# Substitutions on a Nanobody Against a Phosphatase-Like Domain

The target is the beta-lactamase hydrolase-like protein phosphatase-like domain-containing protein, or one domain of it.

Target sequence: MSRPRWLSNLLAVFTGAAAAATPAQKALEHLPDARFPAVHRVVSGCLLARDIPLLTRGQVCEVINLRQAGETPDFVEGAAVAAAGIAYCHLPIGGAADLTRANVEKFDQLLRAAGDQLTLVHCASGNRVGAMVALRAAWIEGKSTSEAIAEGQRWGLKGLAPEVRARLKQDAEA

The binder is a nanobody, numbered sequentially along the chain shown rather than by an antibody scheme.

Starting binder sequence: QVQLQESGGGLVQPGGSLRLSCAASGTIVRISSMGWYRQAPGKERELVASISFSGDIIYAESVEGRFTISRDNVKNTLYLQMNSLKPEDTAMYYCRDLRRGSWGQGTQVTVSS

Modelled complex:
């Protein structure tokens, strides 16, 4: 199993040596569609009730949920996350129509406010997370379209890539 | 290094109201994601309400509609307005800074006739 470098470096700092995965790291690796695209950032797919203990063991400080209400009707995610003592933020992104500057600015504010706190960002599979990250990289951080798409892909961008490209092409002429 | 001080607890009759406060102090500038938790004797500590830095509010089902969480970022104070209190609300109430994991010492709320 290949482990992201930032996670290995975090372990080295805490233990003082290159070490085997801690229970915290193992817990996060079991999240659905888990990705580790940046220091202090984890991306996953849909959370279920059984995943909440993984967040606690993984020392997750905050959850940013991009799923719309009702995508998981039998699981009240916010209540479960808050009960575990983890901060919960909800920014619903349903699809391409919600890929807007206003939502990207809100997403940017959430990520900036999270700072160096270990934060889980998720949707159903990571695709919407990746799209928001790509748009943030271009619109907020001034990166080129190719770099923005590459960054979004590291966070899970897949089928929404054409929609992201369309928005970046449209705004490059503004 | 956040210090949390709860106040406003006490003895109240069923149907009554109380307002809890949690003042944050220390070298840290501002409260952000905060929560109220409670623990009755022999029970595990449970969520009452939380408010995230983005303003998302979560209530436990047992208190929704009766309790209101709010915060004052200028005064670094978290509040819990508790209305229509029931004997089942009797517990030690704790404030928590969710970002830092810090807990206050707690304030007792007792609802009895």
């Amino acid at each position: 199993m290949s482990r992201p470098r930032w996670l290995s470096n975090l372990l080295a700092v805490f233990t003082g040596a290159a070490a085997a995965a801690t229970p915290a790291q193992k817990a996060l690796e079991h999240l659905p569609d888990a990705r580790f695209p940046a220091v202090h950032r984890v991306v996953s797919g849909c959370l279920l009730a059984r995943d909440i203990p993984l967040l606690t063991r993984g020392q997750v400080c905050e959850v940013i949920n991009l799923r719309q209400a009702g995508e998981t009707p039998d699981f009240v995610e916010g209540a479960a996350v808050a009960a575990a003592g983890i901060a919960y933020c909800h920014l619903p992104i349903g699809g391409a129509a919600d890929l807007t500057r206003a939502n990207v600015e809100k997403f940017d504010q959430l990520l900036r406010a999270a700072g160096d706190q270990l934060t889980l960002v998720h949707c159903a599979s990571g695709n919407r997370v990746g799209a928001m990250v790509a748009l943030r990289a271009a619109w907020i951080e001034g990166k080129s379209t190719s770099e923005a798409i590459a960054e979004g892909q590291r966070w899970g961008l897949k089928g929404l890539a054409p929609e992201v490209r369309a928005r970046l092409k449209q705004d490059a002429e503004a | 290094q956040v210090q949390l001080q709860e106040s406003g607890g006490g003895l109240v009759q069923p149907g009554g109201s109380l307002r809890l406060s949690c003042a944050a102090s220390g070298t840290i500038v501002r409260i952000s994601s905060m929560g109220w938790y409670r623990q009755a004797p022999g029970k595990e500590r449970e969520l009452v309400a939380s408010i995230s830095f983005s303003g998302d509010i979560i209530y436990a089902e047992s208190v929704e509609g009766r309790f209101t969480i709010s915060r004052d970022n200028v005064k670094n104070t978290l509040y819990l307005q508790m209305n229509s209190l029931k004997p089942e609300d009797t517990a030690m109430y704790y404030c928590r800074d969710l970002r830092r994991g810090s807990w206050g010492q707690g304030t007792q709320v007792t609802v009895s006739s």

Structures and binding outcomes here are all computed, not measured; any effect on binding described below is a prediction.

## Step 1: S to N at position 52 with F to L at position 53

Q: The starting design is the first template. Predict the consequence of S to N at position 52 together with F to L at position 53, both in the binder's CDR2, for target engagement.

A: Probably much weaker engagement, so the template stays. In the template, binder S52 hydrogen-bonds to the backbone of target Y88, while F53 lies against target L110 and A113. The model cannot place the variant with confidence, so neither contact can be traced. Leucine is greasy but lacks phenylalanine's aromatic ring, which may matter here; the pair cannot be separated.

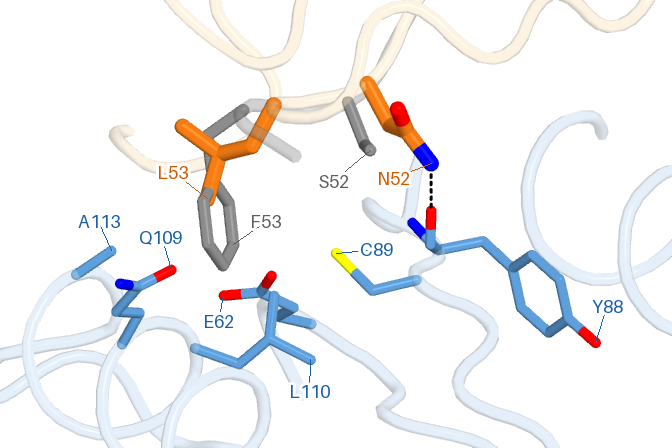
Close-up of F53L and S52N, with the old side chains gray, the new ones orange and the target's residues blue, including Y88, L110 and A113. Only one of the repeated predictions is pictured each time, with dashes for its possible hydrogen bonds; the text goes by what most predictions agree on, which may be fewer bonds.

## Step 2: I to Y at position 58

Q: Should I prioritize I to Y at position 58, near the end of CDR2, when choosing which binders to make?

A: No, deprioritize it; predicted binding falls by a large margin, and the template is unchanged. Binder I58 nestles among target G78, A79, A82 and Y88. With tyrosine there, the predicted pose is no longer reliable. A bulkier, partly polar side chain may not suit this spot in the present template, but without a trustworthy pose that remains a guess.

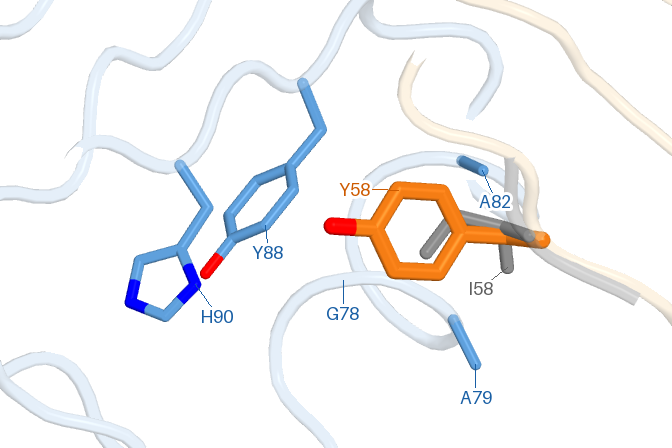
Close-up of I58Y beside target residues G78, A79, A82, Y88 and H90.

## Step 3: S to D at position 52 with I to V at position 58

Q: Consider S to D at position 52 with I to V at position 58. Does the pair raise, lower, or preserve binding to the target?

A: It lowers it, by a large predicted margin, and the same template goes forward. The template's S52 bonds to the Y88 backbone and its I58 fills in against G78, A79, A82 and Y88 of the target. Neither is seen in a dependable pose afterwards. Aspartate brings a negative charge and valine is smaller than isoleucine; either could contribute, and nothing here tells them apart.

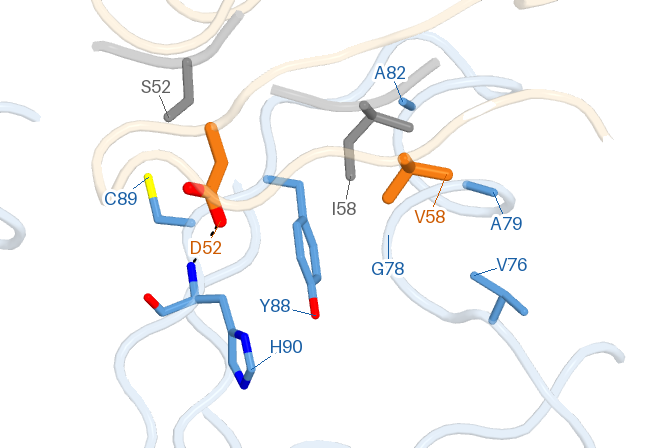
Close-up of I58V and S52D beside target residues including G78, A79, A82, Y88 and H90.

## Step 4: S to I at position 54

Q: Should I expect S to I at position 54, in CDR2, to leave binding to the target intact, or change it?

A: Change it, for the worse, though the predicted drop is less severe than in the earlier steps. The template is kept. Binder S54 has only slight contact with target C89 and L110; isoleucine settles against L110. Meanwhile, neighboring S52 loses its hydrogen bond to the Y88 backbone. The new greasy contact probably does not repay that lost polar one.

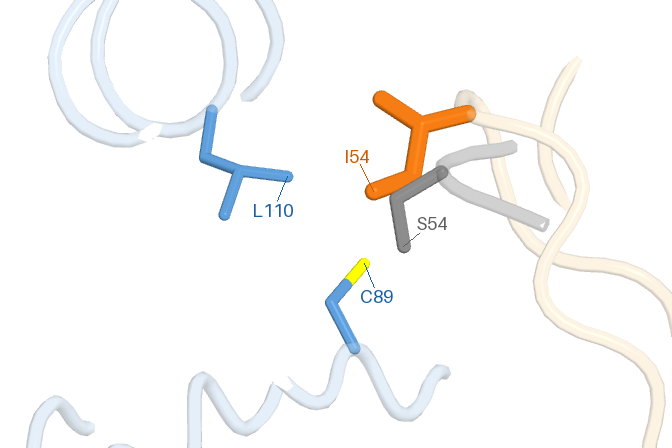
Close-up of S54I beside target residues C89 and L110.

## Step 5: S to Y at position 50 with F to Y at position 53

Q: Is binding gained or reduced with S to Y at position 50 together with F to Y at position 53?

A: Gained, according to the prediction, and this variant becomes the new template. Binder S50 hardly meets target A82, whereas Y50 covers A82, A87 and Y88 and hydrogen-bonds to the Y88 backbone. Y53 keeps the contacts F53 had with L110 and A113. S52 gives up its own bond to Y88, while binder L98 now reaches I86 and R99 reaches A113. The larger aromatic at position 50 plausibly helps, since most of the new contact is there, but the two substitutions are not tested apart.

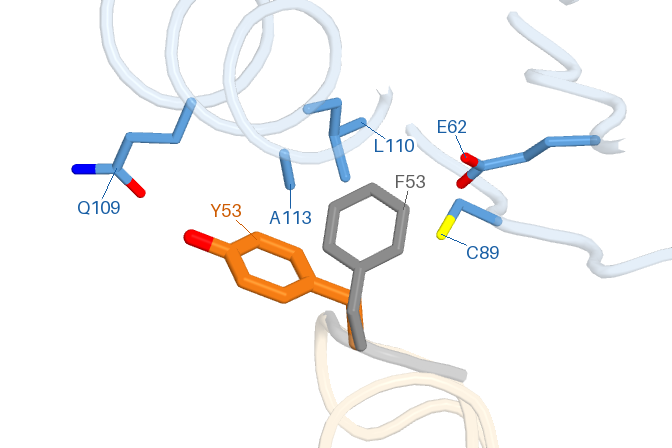
Close-up of F53Y beside target residues E62, C89, Q109, L110 and A113.

## Step 6: Y to F at position 50 with D to V at position 56

Q: Rank Y to F at position 50 with D to V at position 56 against the template: which binds the target more strongly?

A: The template is predicted to bind far more strongly, and it is retained. Its Y50 spans A82, A87 and Y88 and bonds to the Y88 backbone; its D56 touches H90 and bonds to that residue's backbone. Phenylalanine and valine cannot form these side-chain hydrogen bonds, which may explain the collapse. The variant's pose is too uncertain to show more.

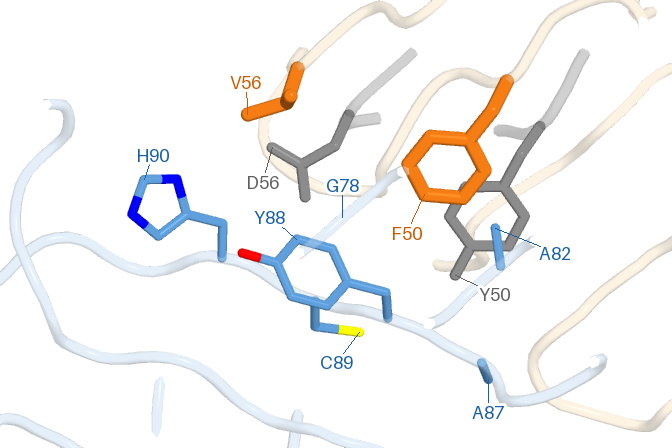
Close-up of Y50F and D56V beside target residues including A82, A87, Y88 and H90.

## Step 7: R to G at position 30 with I to R at position 58

Q: Predict the consequence of R to G at position 30, in CDR1, with I to R at position 58 for target engagement.

A: Probably far weaker engagement; the template does not change. R30 has no steady contact with the target, while I58 rests on target G78 and A79. The likelier culprit is therefore arginine at 58, which puts a long, charged side chain where a greasy one sat. That is an inference, as the variant lacks a firm pose and the substitutions come together.

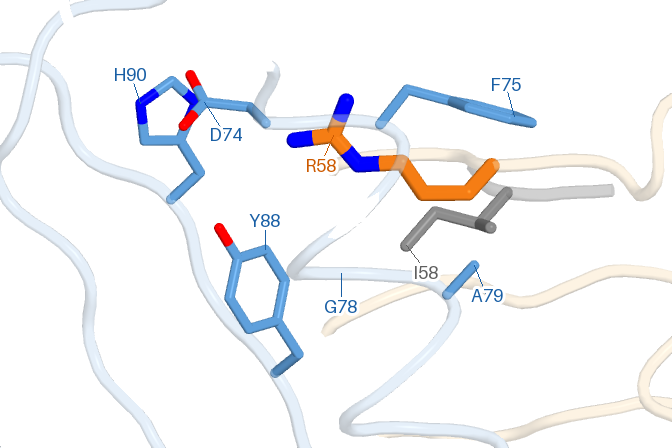
Close-up of I58R beside target residues including G78, A79, Y88 and H90.

## Step 8: S to V at position 52 with Y to F at position 53

Q: Should I prioritize S to V at position 52 with Y to F at position 53 when choosing which binders to make?

A: No, deprioritize the pair; predicted binding drops sharply and the template holds. Here S52 sits against target C89, and Y53 against L110 and A113. Phenylalanine already occupied position 53 in the starting design, so valine at 52, which swaps a small polar group for a greasy one, looks the more suspect. No settled pose is available to confirm it.

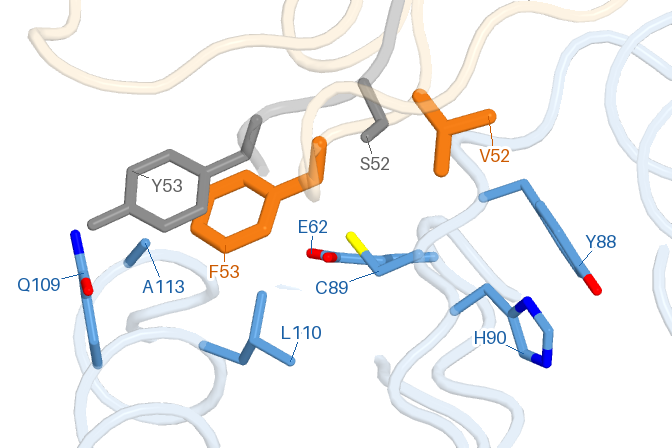
Close-up of Y53F and S52V beside target residues including Y88, C89, L110 and A113.

## Step 9: Y to F at position 53 with I to Y at position 58

Q: Consider Y to F at position 53 with I to Y at position 58. Does the pair raise, lower, or preserve binding to the target?

A: It raises it, by prediction, and the variant becomes the template. F53 keeps its place against L110 and A113. Y58 still meets G78 and A79 and adds V76 and Y88, while binder L47 gains A79. There are costs: D56 loses its bond to the H90 backbone and R99 its bond to the A113 backbone. The wider reach of tyrosine at 58 may outweigh them. The same I to Y substitution fared badly on the starting design, which lacked Y50, so its value seems to depend on its surroundings.

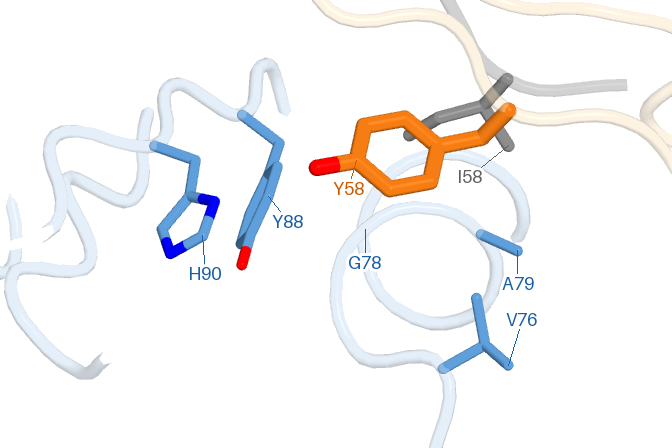
Close-up of I58Y beside target residues V76, G78, A79, Y88 and H90.

## Step 10: L to W at position 98 with R to V at position 99

Q: Should I expect L to W at position 98 with R to V at position 99, both in CDR3, to leave binding to the target intact, or change it?

A: Change it, much for the worse in the prediction, so the template remains. L98 fits against target G85, I86 and A87. R99 forms a salt bridge with E62, touches A113, and hydrogen-bonds to Q117 through its own backbone. Valine has no charge to pair with E62, and tryptophan is far bulkier than leucine. Either may be to blame; the model offers no secure pose to decide.

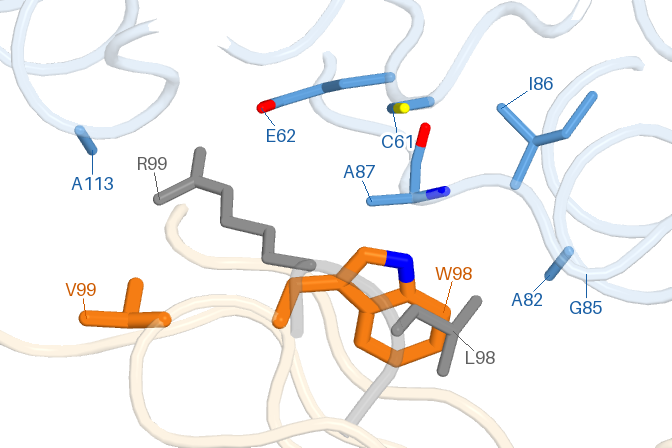
Close-up of L98W and R99V beside target residues including E62, G85, I86, A87 and A113.

## Step 11: Y to A at position 50 with Y to F at position 58

Q: Is binding gained or reduced with Y to A at position 50 together with Y to F at position 58?

A: Reduced, and heavily, in the prediction; the template carries on. Y50 covers A82, A87 and Y88 and bonds to the Y88 backbone, and Y58 touches V76, G78, A79 and Y88. Alanine is too small to replace Y50's contacts, whereas phenylalanine at 58 loses only a hydroxyl. Position 50 is the larger change, though the uncertain pose leaves the blame shared.

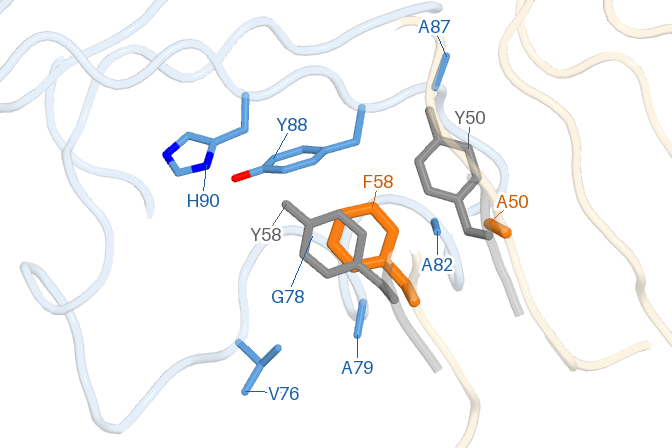
Close-up of Y58F and Y50A beside target residues including V76, G78, A79, A82, A87 and Y88.

## Step 12: Y to A at position 50 with L to T at position 98

Q: Rank Y to A at position 50 with L to T at position 98 against the template: which binds the target more strongly?

A: The template, by a wide predicted margin, and it stays in place. The pair trims Y50, with its contacts to A82, A87 and Y88, and also L98, which lies on G85, I86 and A87. Threonine is smaller and more polar than leucine, so greasy contact probably suffers at both positions. The model does not settle on a pose that would show how much each contributes.

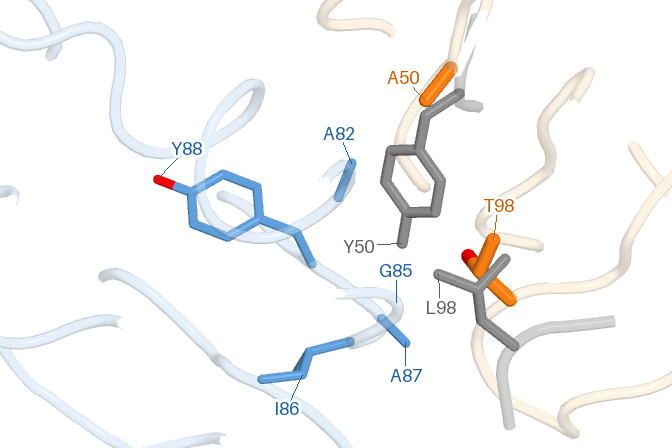
Close-up of L98T and Y50A beside target residues A82, G85, I86, A87 and Y88.

## Step 13: Y to S at position 50 with Y to L at position 58

Q: Predict the consequence of Y to S at position 50 with Y to L at position 58 for target engagement.

A: Probably far weaker engagement, leaving the template as it is. Both aromatic rings go: Y50 from beside A82, A87 and Y88, and Y58 from beside V76, G78, A79 and Y88. Serine is small, and leucine cannot hydrogen-bond through its side chain. Losing both tyrosines likely strips away too much contact, although no reliable pose shows what is left.

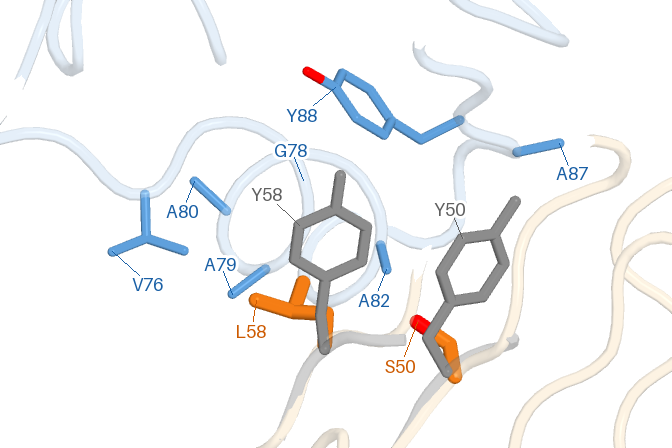
Close-up of Y58L and Y50S, the variant laid onto the earlier design's pose, beside target residues including G78, A79, A82, A87 and Y88.

## Step 14: Y to N at position 58 with R to Y at position 99

Q: Should I prioritize Y to N at position 58 with R to Y at position 99 when choosing which binders to make?

A: No, deprioritize the pair; predicted binding falls steeply, and the template is not replaced. Asparagine is smaller than the Y58 that meets V76, G78, A79 and Y88, and it has no ring. Tyrosine at 99 lacks the positive charge that pairs R99 with E62. Both losses are plausible causes, but the pose is doubtful and the two are not isolated.

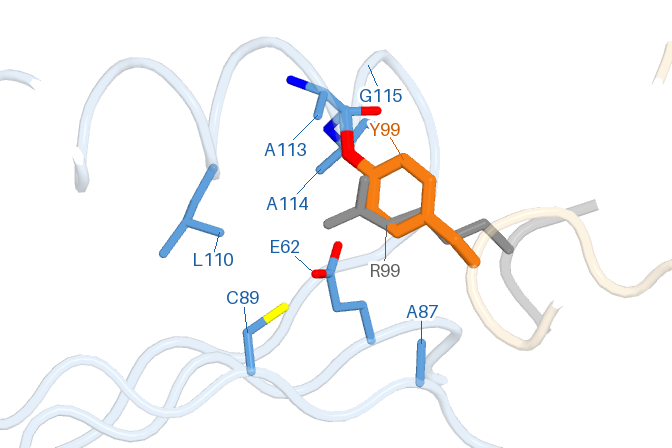
Close-up of R99Y beside target residues including E62, A87, L110, A113 and A114.

## Step 15: S to N at position 54

Q: Consider S to N at position 54. Does it raise, lower, or preserve binding to the target?

A: It raises it, by prediction, and the variant becomes the template. S54 only grazes target H90, while N54 hydrogen-bonds to the H90 backbone. Y58 loses its touch on V76. Asparagine's longer polar side chain probably suits this exposed strand backbone better than serine's short one, and as the sole substitution it can take the credit.

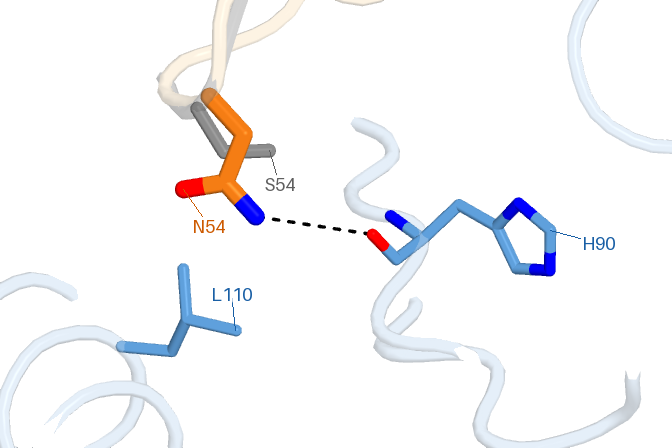
Close-up of S54N beside target residues H90 and L110.

## Step 16: R to L at position 96 with R to I at position 99

Q: Should I expect R to L at position 96 with R to I at position 99 to leave binding to the target intact, or change it?

A: Change it, much for the worse in the prediction; the template stands. This time the contacts can be read. R96 loses its hydrogen bond to the G85 backbone, and L96 finds no steady partner. I99 keeps the backbone bond to Q117 and touches A87, but the salt bridge with E62 and the contact with A113 are gone. Y58 regains V76, evidently not enough. Removing two positive charges, one of them paired with E62, is the likely cause.

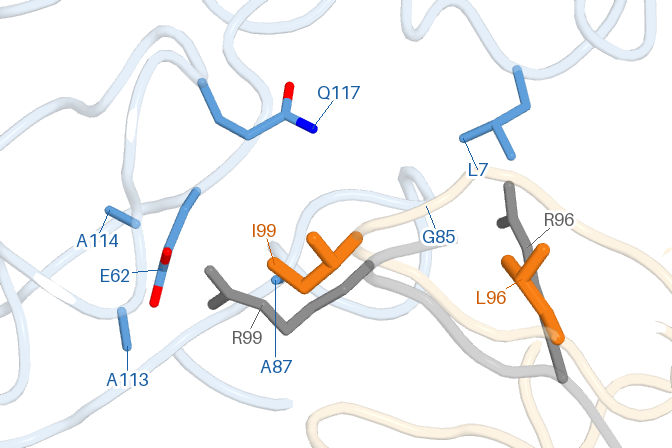
Close-up of R99I and R96L beside target residues including E62, G85, A87, A113 and Q117.

## Step 17: N to W at position 54 with R to F at position 96

Q: Is binding gained or reduced with N to W at position 54 together with R to F at position 96?

A: Neither; predicted binding is about the same, and the template is kept. N54's bond to the H90 backbone gives way to a broad contact of W54 with C89, K106, Q109 and L110. R96's bond to the G85 backbone becomes a contact of F96 with G85. Polar bonds seem to be exchanged for aromatic surface at roughly even value, taking the pair as a whole.

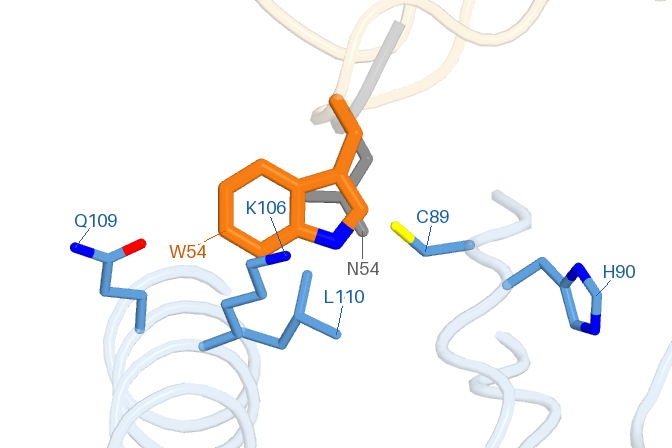
Close-up of N54W beside target residues C89, H90, K106, Q109 and L110.

## Step 18: V to I at position 29 with Y to S at position 50

Q: Rank V to I at position 29, in CDR1, with Y to S at position 50 against the template: which binds the target more strongly?

A: The template, by a large predicted margin. V29 has no steady contact with the target, and isoleucine is a close relative of valine. Suspicion therefore falls on serine at 50, which is too small to keep Y50's contacts with A82, A87 and Y88. The pose is again unsettled, so this stays an inference.

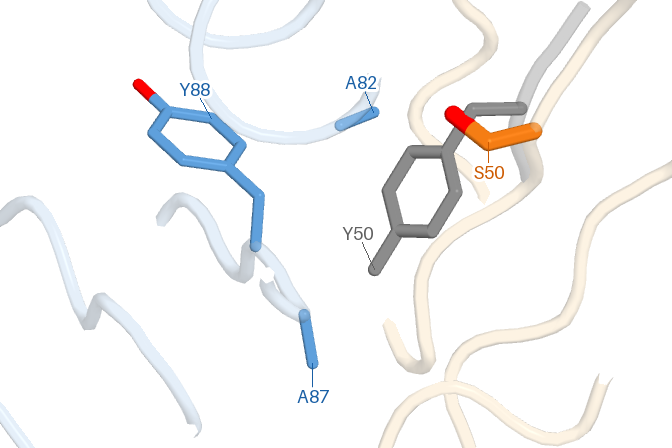
Close-up of Y50S beside target residues A82, A87 and Y88.

## The final design

The template from step 15 is the overall best, predicted to bind far better than the start. It differs from the start by Y50, N54 and Y58; position 53 is back to phenylalanine.

Final binder sequence: QVQLQESGGGLVQPGGSLRLSCAASGTIVRISSMGWYRQAPGKERELVAYISFNGDIYYAESVEGRFTISRDNVKNTLYLQMNSLKPEDTAMYYCRDLRRGSWGQGTQVTVSS

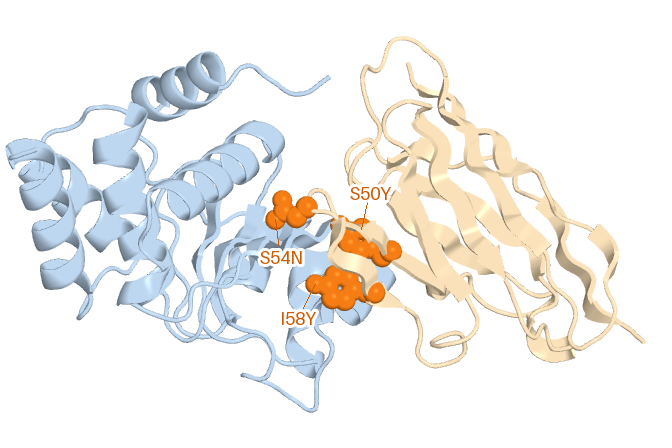
The whole final complex, target pale blue and binder pale orange, with the side chains that differ from the start as orange spheres.

## What this target wants from a binder

The predictions favor a CDR2 rich in aromatic rings, set against the target's small helix residues and the strand from A87 to H90. Position 50 wants tyrosine: every variant that removes it is predicted to fare far worse, though always with a partner substitution. Position 58 favors tyrosine once Y50 is present, but not on the starting design. Position 53 accepts phenylalanine or tyrosine against L110 and A113; leucine appears only in a losing pair.

Position 54 is the clearest lesson, because single substitutions test it. Asparagine, bonding to the H90 backbone, is favored over serine, and isoleucine is disfavored. Tryptophan is tolerated alongside F96.

In CDR3, the predictions favor arginine at 99, whose charge pairs with E62; valine, tyrosine and isoleucine all appear in losing pairs. Leucine at 98 suits the G85 to A87 stretch, and neither tryptophan nor threonine does well there in combination. Position 96 looks more flexible, since phenylalanine holds even in one pair while leucine falls in another.

Keeping serine at 52 and aspartate at 56 is the cautious choice, as their replacements appear only in losing pairs. Framework Y37 and L47 touch the target's A82 region but are never varied, so their importance is untested. Above all, avoid shrinking the tyrosines or removing the charge at 99, and retest a substitution when its neighbors change.